Substitutions in a minibinder against a Leuconostoc suionicum phage integrase family protein

A helical histidine marks this site on the Leuconostoc suionicum phage integrase family protein, lying between basic loop residues and a largely hydrophobic helical surface. The 66-residue binder meets the site with an acidic loop and three helices. All structures and binding effects described here are computed predictions, not measurements.

Target sequence: MVSCLKVRSIKRGAHKGVLSAQDFVKLQSYLYHHIVNDSDHGILIALETGARIGEIAAITINDINFKNSTISISKSYSVAFQKVTETKNEQFHHTISITKDLKKVLQEHSDLFPLYNHYYNRQFSRRLNYILEKLDIPRIRFPNLRHSHASFLLYNDVSNRLRFKKAWP

Starting binder: QEEEDDDDDEMTAEEFANFQMTDESVEVYQRLFLAENGIDPDGEFSAEAFRQWLIERYRPVLERLQ

Modelled complex:
């Protein structure tokens, strides 16, 4: 009986999916310890905030409030039109809280913004694929980092409820 | 040119639940489901009931991503 099957890396097209909680933590830890380039910062921001890829690419240093630990989202970079657009519809403008760890990284690399100067749809996707393969994580598409962020928030909520045995709604 | 459907990235609560049903961390969710429904930690449960519970758990999280 085979107790453990060695699954070789399967090269396949990107698909809908989310990172498991374990793989989320693997990717998160890797990024905080091995950040090298602009794509790594884009991936980290997506993972930690759930912002969309175009929104991340359009972040400028003026959008980051280091005192309040927030990022203001009101713009998006369009790869198709190769320009930043602002929405006049306030329902798409929002502020995202960031963790101390993310804030420290952004402070140390504030000269990278805006990321669209280095942002190519393909580069972010290729860098993500490389890291996922290196960590032996099943491939997901870059936009699925937003879904992985949401899934991980739920995992933490569930874990906390189990740990503290709170009254359930 | 190969299609890259950037608007297909939105996942439904059903898609999240289906993924989670097969994920290695599913036990954490199962334990909470059992506790919330008064089922013994070793008790049997309906896979479909658990799937529906997951859908209901993911729905508000997806709404916050709006």
């Amino acid at each position: 009986m085979v107790s453990c099957l060695k699954v070789r890396s399967i090269k396949r097209g990107a698909h809908k999916g989310v990172l498991s909680a374990q793989d989320f933590v693997k990717l998160q830890s890797y990024l905080y310890h091995h950040i090298v380039n602009d794509s790594d910062h884009g991936i980290l921001i997506a993972l930690e905030t759930g912002a969309r890829i175009g929104e991340i690419a359009a972040i400028t240093i003026n959008d980051i409030n280091f005192k309040n630990s927030t990022i203001s989202i009101s713009k998006s970079y369009s790869v198709a039109f190769q320009k930043v657009t602002e929405t006049k519809n306030e329902q798409f403008h929002h502020t995202i809280s960031i963790t101390k760890d993310l804030k420290k990284v952004l402070q140390e690399h504030s000269d990278l913004f805006p990321l669209y100067n280095h942002y190519y749809n393909r580069q972010f996707s290729r860098r993500l694929n490389y890291i996922l393969e290196k960590l032996d994580i099943p491939r997901i598409r870059f936009p699925n980092l937003r879904h992985s962020h949401a899934s991980f928030l739920l995992y933490n909520d569930v874990s906390n409820r189990l740990r503290f045995k709170k009254a359930w709604p | 040119q190969e299609e890259e459907d950037d608007d297909d990235d939105e996942m439904t609560a059903e898609e999240f639940a289906n993924f989670q049903m097969t994920d290695e961390s599913v036990e954490v969710y199962q334990r909470l489901f059992l506790a919330e429904n008064g089922i013994d930690p070793d008790g049997e449960f309906s896979a479909e009931a658990f799937r529906q519970w997951l859908i209901e758990r993911y729905r508000p999280v997806l709404e916050r991503l709006q």

Each mutant is made from the baseline, the best design so far. All substitutions are in the binder.

(1) D23->I/L32->A/V61->I alters a loop aspartate grazing target S20, a helix 2 leucine against target V158, R161 and L162, and a helix 3 valine against target A150 and L154. When these enter the baseline, predicted binding declines sharply. The binder shifts, with A32 keeping only target L162 and I61 adding target L153. The larger isoleucine may displace helix 3, but its effect is not isolated.

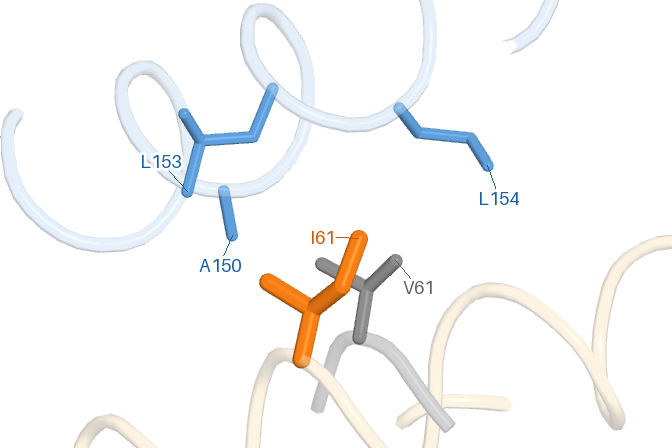
V61->I beside target A150, L153 and L154, with the old side chain gray, the new one orange and target residues blue. In every panel, a dashed line is a polar contact in that particular model; the description keeps to bonds found in a majority of the models.

(2) E4->Q/F19->H/Y29->W/L32->I changes residues that respectively brush target R141, cover target V18, lie across target L154, Y155 and V158, and extend to target L162. Predicted binding is far down against the baseline. The binder cannot be placed reliably, so any explanation, such as crowding by tryptophan, is conjecture.

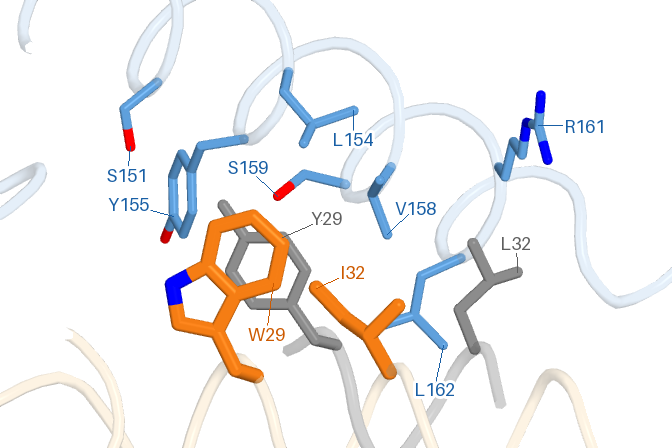
Y29->W/L32->I with target L154, Y155, V158 and L162.

(3) In D23->E/E24->K/A35->V/L65->P, the main contact at stake is binder L65, which rests on target R146 and A150 and makes a backbone hydrogen bond to that arginine. The other positions touch little or nothing. The mutant shows much poorer predicted binding and no dependable placement. Proline lacks an amide hydrogen and may distort the end of helix 3.

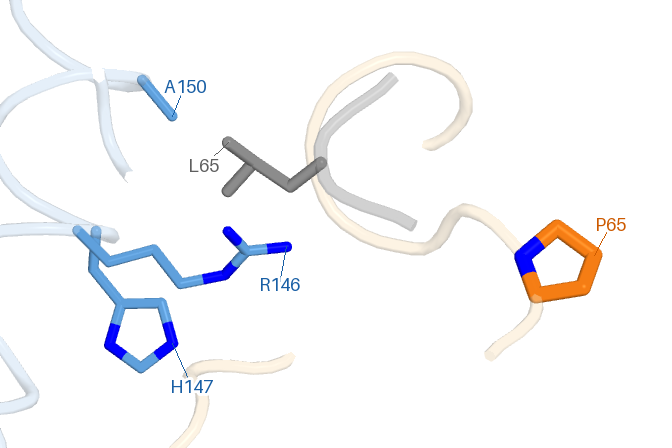
L65->P, overlaid on the baseline pose, near target R146, H147 and A150.

(4) E3->D/F16->V/Q20->I/L32->A replaces a free glutamate, a helix 1 phenylalanine on target V18, H147 and S151, a glutamine skimming target S151, and the leucine on target V158, R161 and L162. Introducing them improves predicted binding, and all four are carried forward. Binder V16 retains target V18, A32 retains target V158 and L162, and binder E10 now reaches target H147. Smaller side chains may let the binder settle better, though no single substitution can be credited, and L32->A also occurs in mutant 1.

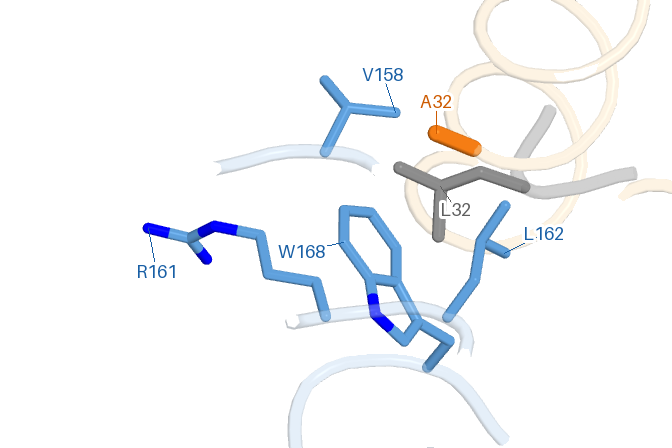
L32->A with target V158, R161, L162 and W168.

(5) D9->N/E10->D/V61->A affects loop salt bridges to target R141 and R52, and helix 3 packing against target A150 and L153. If these go ahead, the baseline is expected to remain the better binder. Binder N9 trades its salt bridge for hydrogen bonds, D10 keeps target R52 but loses H147, and A61 hardly reaches target A150. Lost charge and lost packing may both contribute.

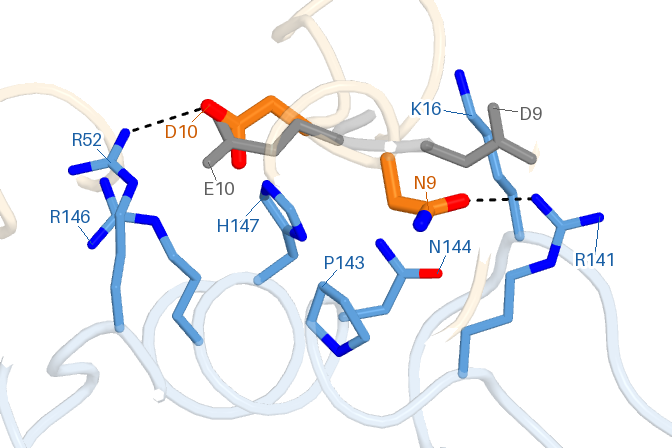
D9->N/E10->D among target R52, R141, P143, N144 and H147.

(6) D9->E lengthens the loop aspartate that touches target K16 and pairs with target R141. When it is introduced, predicted binding declines. The glutamate holds no stable contact despite its identical charge, suggesting that this salt bridge depends on side-chain length.

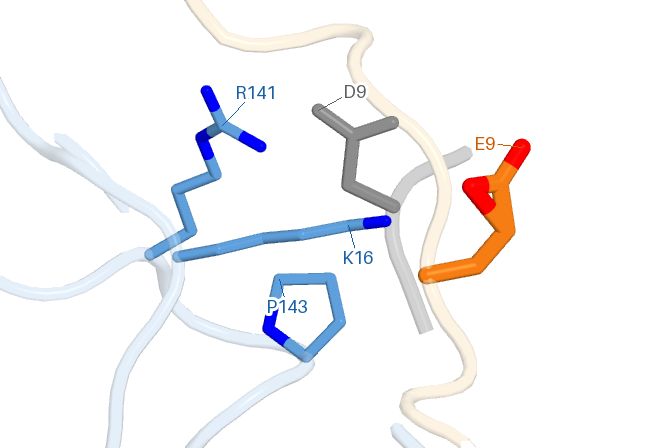
D9->E near target K16, R141 and P143.

(7) Y29->F removes a helix 2 hydroxyl that bonds to the backbone of target S151. Modelled binding is down against the baseline. The ring still lies on target L154, Y155 and V158, so the missing hydrogen bond is the likely cost.

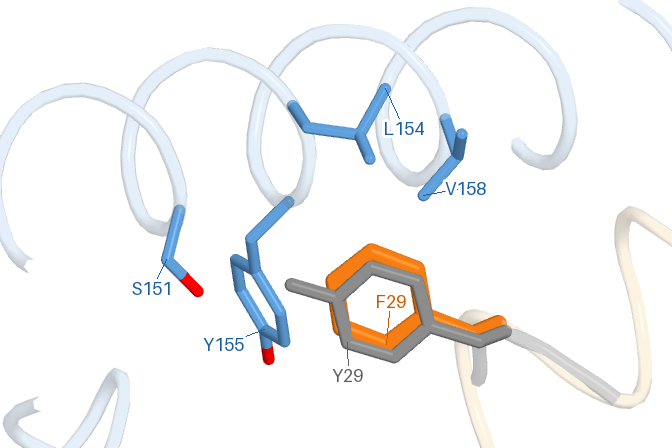
Y29->F with target S151, L154, Y155 and V158.

(8) D23->I puts a hydrophobic residue in the loop position resting on target S20. The mutant shows essentially unchanged predicted binding and is not kept. Isoleucine makes the same contact, so the charge appears dispensable.

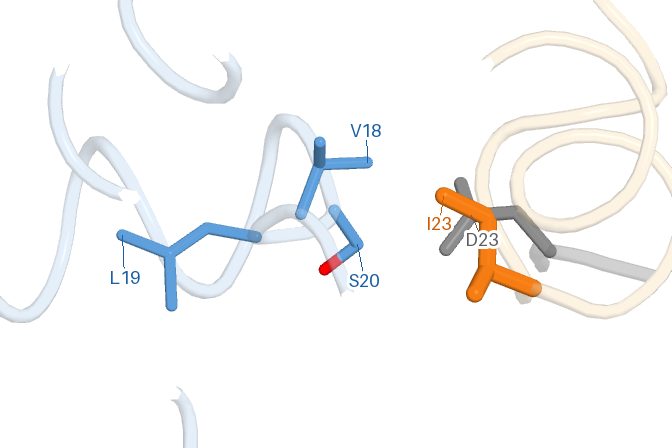
D23->I beside target V18, L19 and S20.

(9) D3->E/E24->D/E44->D/Y58->W alters two noncontacting acids, a loop glutamate hydrogen-bonded to target S20, and a helix 3 tyrosine bonded to the backbone of target H147. Introducing them brings a large decline in predicted binding. The binder moves, its D24 disengages, and W58 keeps the packing without the hydrogen bond. The shorter acid and bulkier ring are both plausible causes.

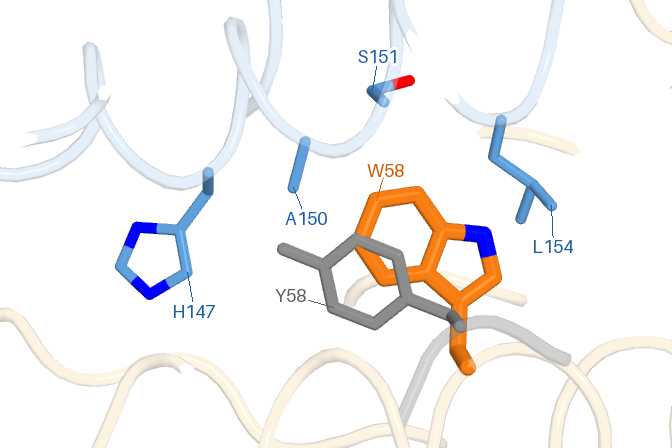
Y58->W with target H147, A150, S151 and L154.

(10) D7->F/E15->I/F19->Y changes a loop aspartate grazing target P143 and two helix 1 residues, one paired with target K16 and one covering target G17 and V18. If these are made, the baseline is predicted to be much the better binder. No reliable binding mode emerges, leaving the cause unresolved.

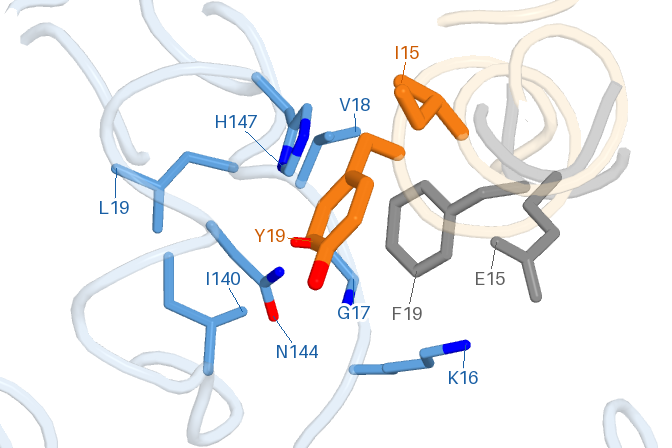
E15->I/F19->Y, overlaid on the baseline pose, near target K16, G17 and V18.

(11) V16->Q/F19->Y/D23->M replaces residues lying along the target loop at G17, V18 and S20. When they enter the baseline, predicted binding falls steeply. Binder Q16 gains hydrogen bonds to target H147, and Y19 and M23 preserve the earlier packing, but binder E24 loses target S20 and Q22. The new bonds may not repay the cost of burying polar groups.

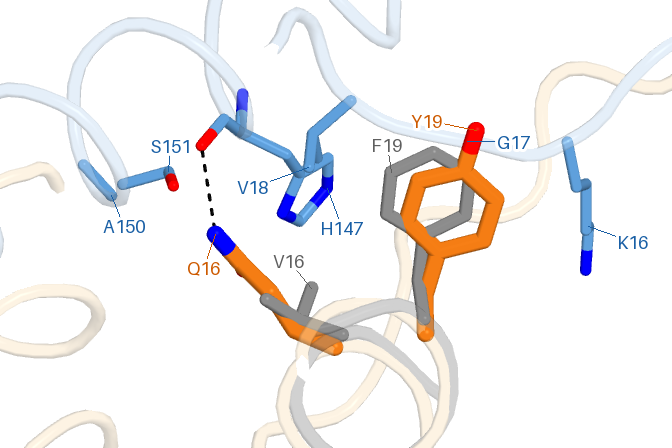
V16->Q/F19->Y with target G17, V18 and H147.

(12) E4->D/S25->G/Y29->F/A35->E changes two noncontacting positions, plus the serine and tyrosine that touch target Y155 and hydrogen-bond to target Q22 and S151, respectively. Predicted binding is far down, with no trustworthy placement. Y29->F is unfavorable alone, and a flexible glycine before helix 2 may add to the loss.

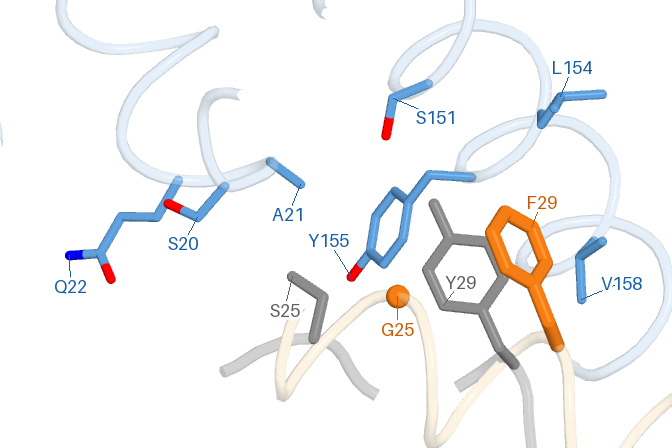
S25->G/Y29->F near target Q22, S151 and Y155.

(13) E36->W replaces a helix 2 glutamate that has no persistent target contact. The mutant shows about the same predicted binding and is not retained. The tryptophan meets target W168, but several contacts elsewhere lapse, perhaps cancelling the gain.

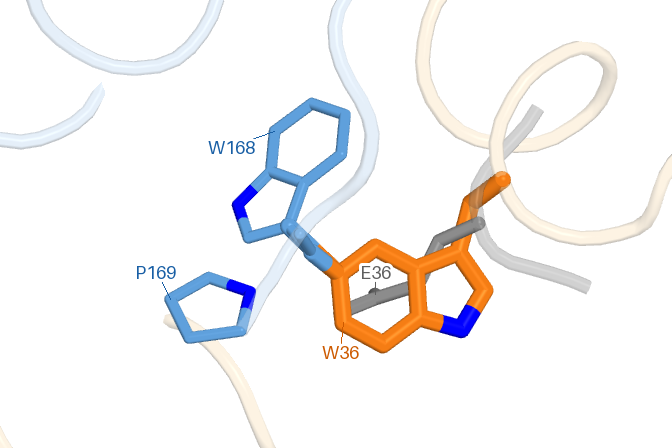
E36->W beside target W168 and P169.

(14) E15->Q/D23->I/Q66->G alters the salt bridge to target K16, the loop contact with target S20, and the terminal residue resting on target F92. Introducing them improves predicted binding, and this becomes the baseline. Binder Q15 disengages and I23 stays on target S20, while G66 makes backbone hydrogen bonds to target R52 and R146. Glycine may let the chain end approach these arginines. D23->I is neutral alone, but the other two substitutions are not separated.

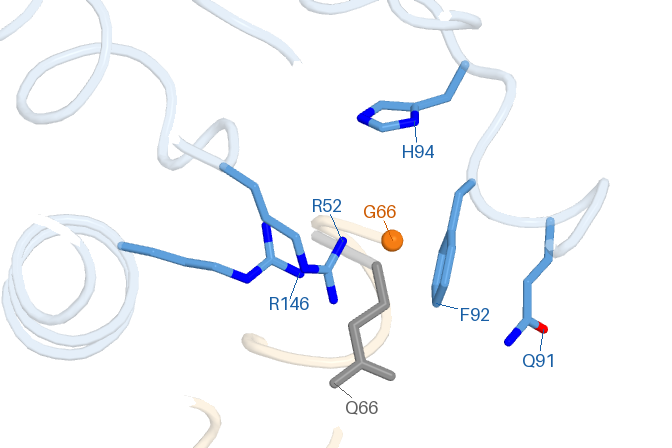
Q66->G with target R52, F92, H94 and R146.

(15) S25->W enlarges a loop serine that now bonds to the backbone of target A21 and touches target Y155. If it goes ahead, the baseline is expected to bind far better than the mutant. Tryptophan contacts target S20 and Y155, but the serine's bond disappears, the binder shifts, and its Y29 loses a hydrogen bond to target S151. The space seems too tight for an indole.

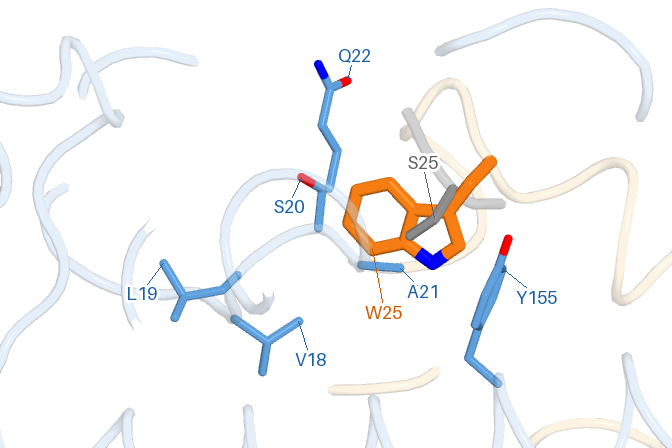
S25->W among target S20, A21, Q22 and Y155.

(16) Y58->M replaces the helix 3 tyrosine that hydrogen-bonds to target H147 and lies on target A150 and L154. When it is introduced, predicted binding improves, and it is carried forward. Methionine keeps the nonpolar contacts, while binder F19 and I23 gain target V18 and binder I20 gains target S151. A slimmer, flexible side chain probably lets helix 1 and the following loop sit closer.

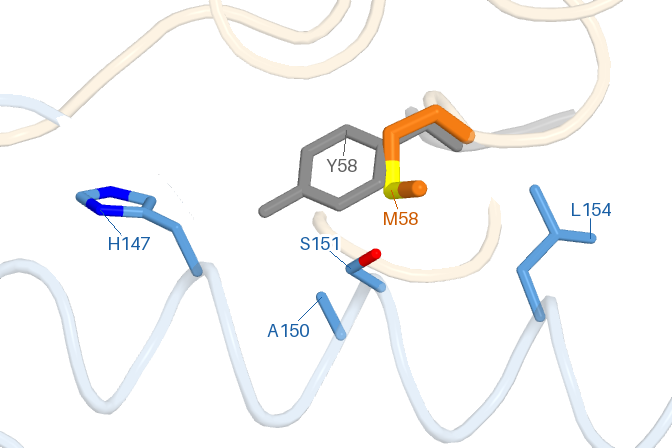
Y58->M with target H147, A150, S151 and L154.

(17) E4->F/L65->Y/G66->W changes residues making backbone hydrogen bonds: the first to target N121, the second to target H94 and R146, and the third to target R52 and R146. Predicted binding is down against the baseline. All these bonds vanish, although binder Y65 gains one to target H149. Large rings may keep the terminal backbone from the arginines.

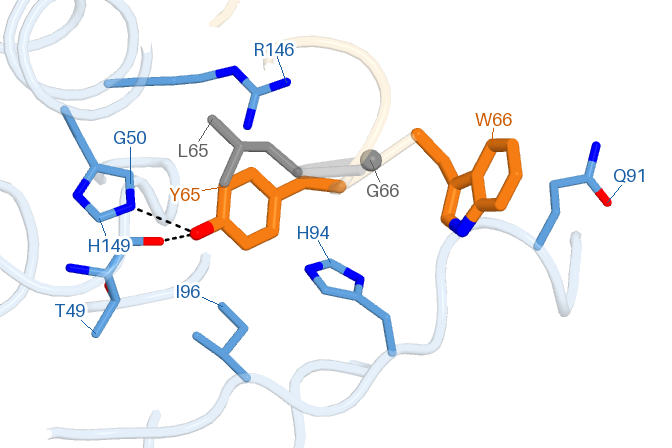
L65->Y/G66->W near target Q91, H94, R146 and H149.

(18) D5->K/M58->S/L62->M alters a loop aspartate brushing target N121 and two helix 3 residues on target A150, with the methionine also covering target L154. The mutant shows poorer predicted binding. Binder K5 makes no lasting contact, and S58 and M62 only graze the surface, so thinner hydrophobic packing is a likely cause.

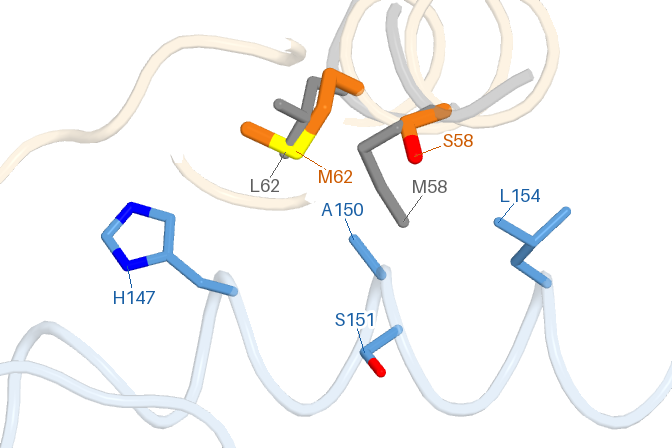
M58->S/L62->M with target H147, A150 and L154.

(19) D9->G/M11->V/E24->K/Y29->R changes the binder's partners for target R141, H147, Q22 and S151, respectively. Introducing them brings a large decline in predicted binding. No credible complex results, so the cause is uncertain, but losing acids and adding positive charges plausibly suits this basic site poorly.

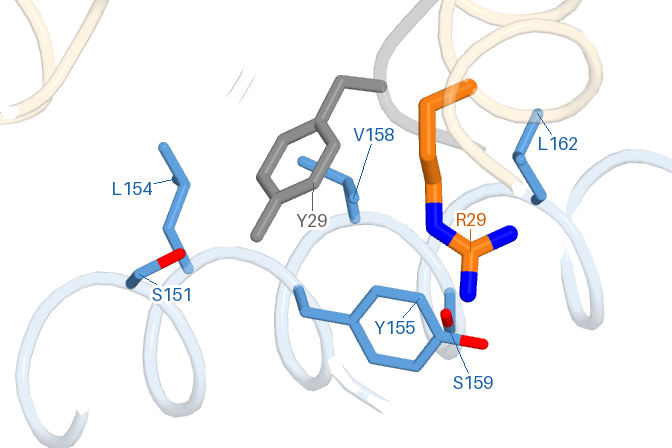
Y29->R, overlaid on the baseline pose, near target S151, L154 and Y155.

The best design is mutant 16, which includes the substitutions of mutants 4 and 14. It carries E3->D/E15->Q/F16->V/Q20->I/D23->I/L32->A/Y58->M/Q66->G and is predicted to bind far better than the start, with a confidently modelled interface.

Final binder: QEDEDDDDDEMTAEQVANFIMTIESVEVYQRAFLAENGIDPDGEFSAEAFRQWLIERMRPVLERLG

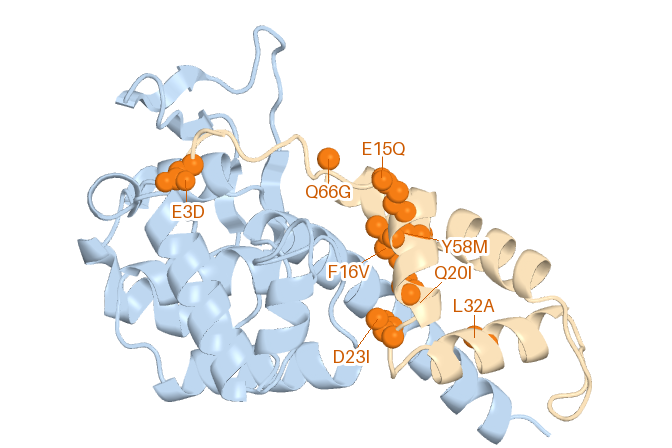
The final complex, with the target pale blue, the binder pale orange and side chains that differ from the start as orange spheres.

The predictions favor acids and accessible backbone against the target's basic residues. Binder D9 pairs with target R141, where aspartate is preferred to glutamate, and binder E10 pairs with target R52 and R146. Binder L65 and G66 add backbone hydrogen bonds in the same region, and M11 holds target H147.

On the target's helical surface, the predictions favor tyrosine at binder position 29, with its hydroxyl on target S151 and its ring on target L154 and Y155. Methionine is preferred to tyrosine at position 58, and joins binder V61 and L62 around target A150. Nonpolar binder F19 and I23 cover target V18, while position 25 suits a small hydrogen-bonding residue.

The predictions argue most directly against tryptophan at binder position 25, a longer acid at 9 and loss of the hydroxyl at 29. Combined substitutions also caution against tyrosine at 19, serine or tryptophan at 58, proline or large rings at the C terminus, and added positive charge.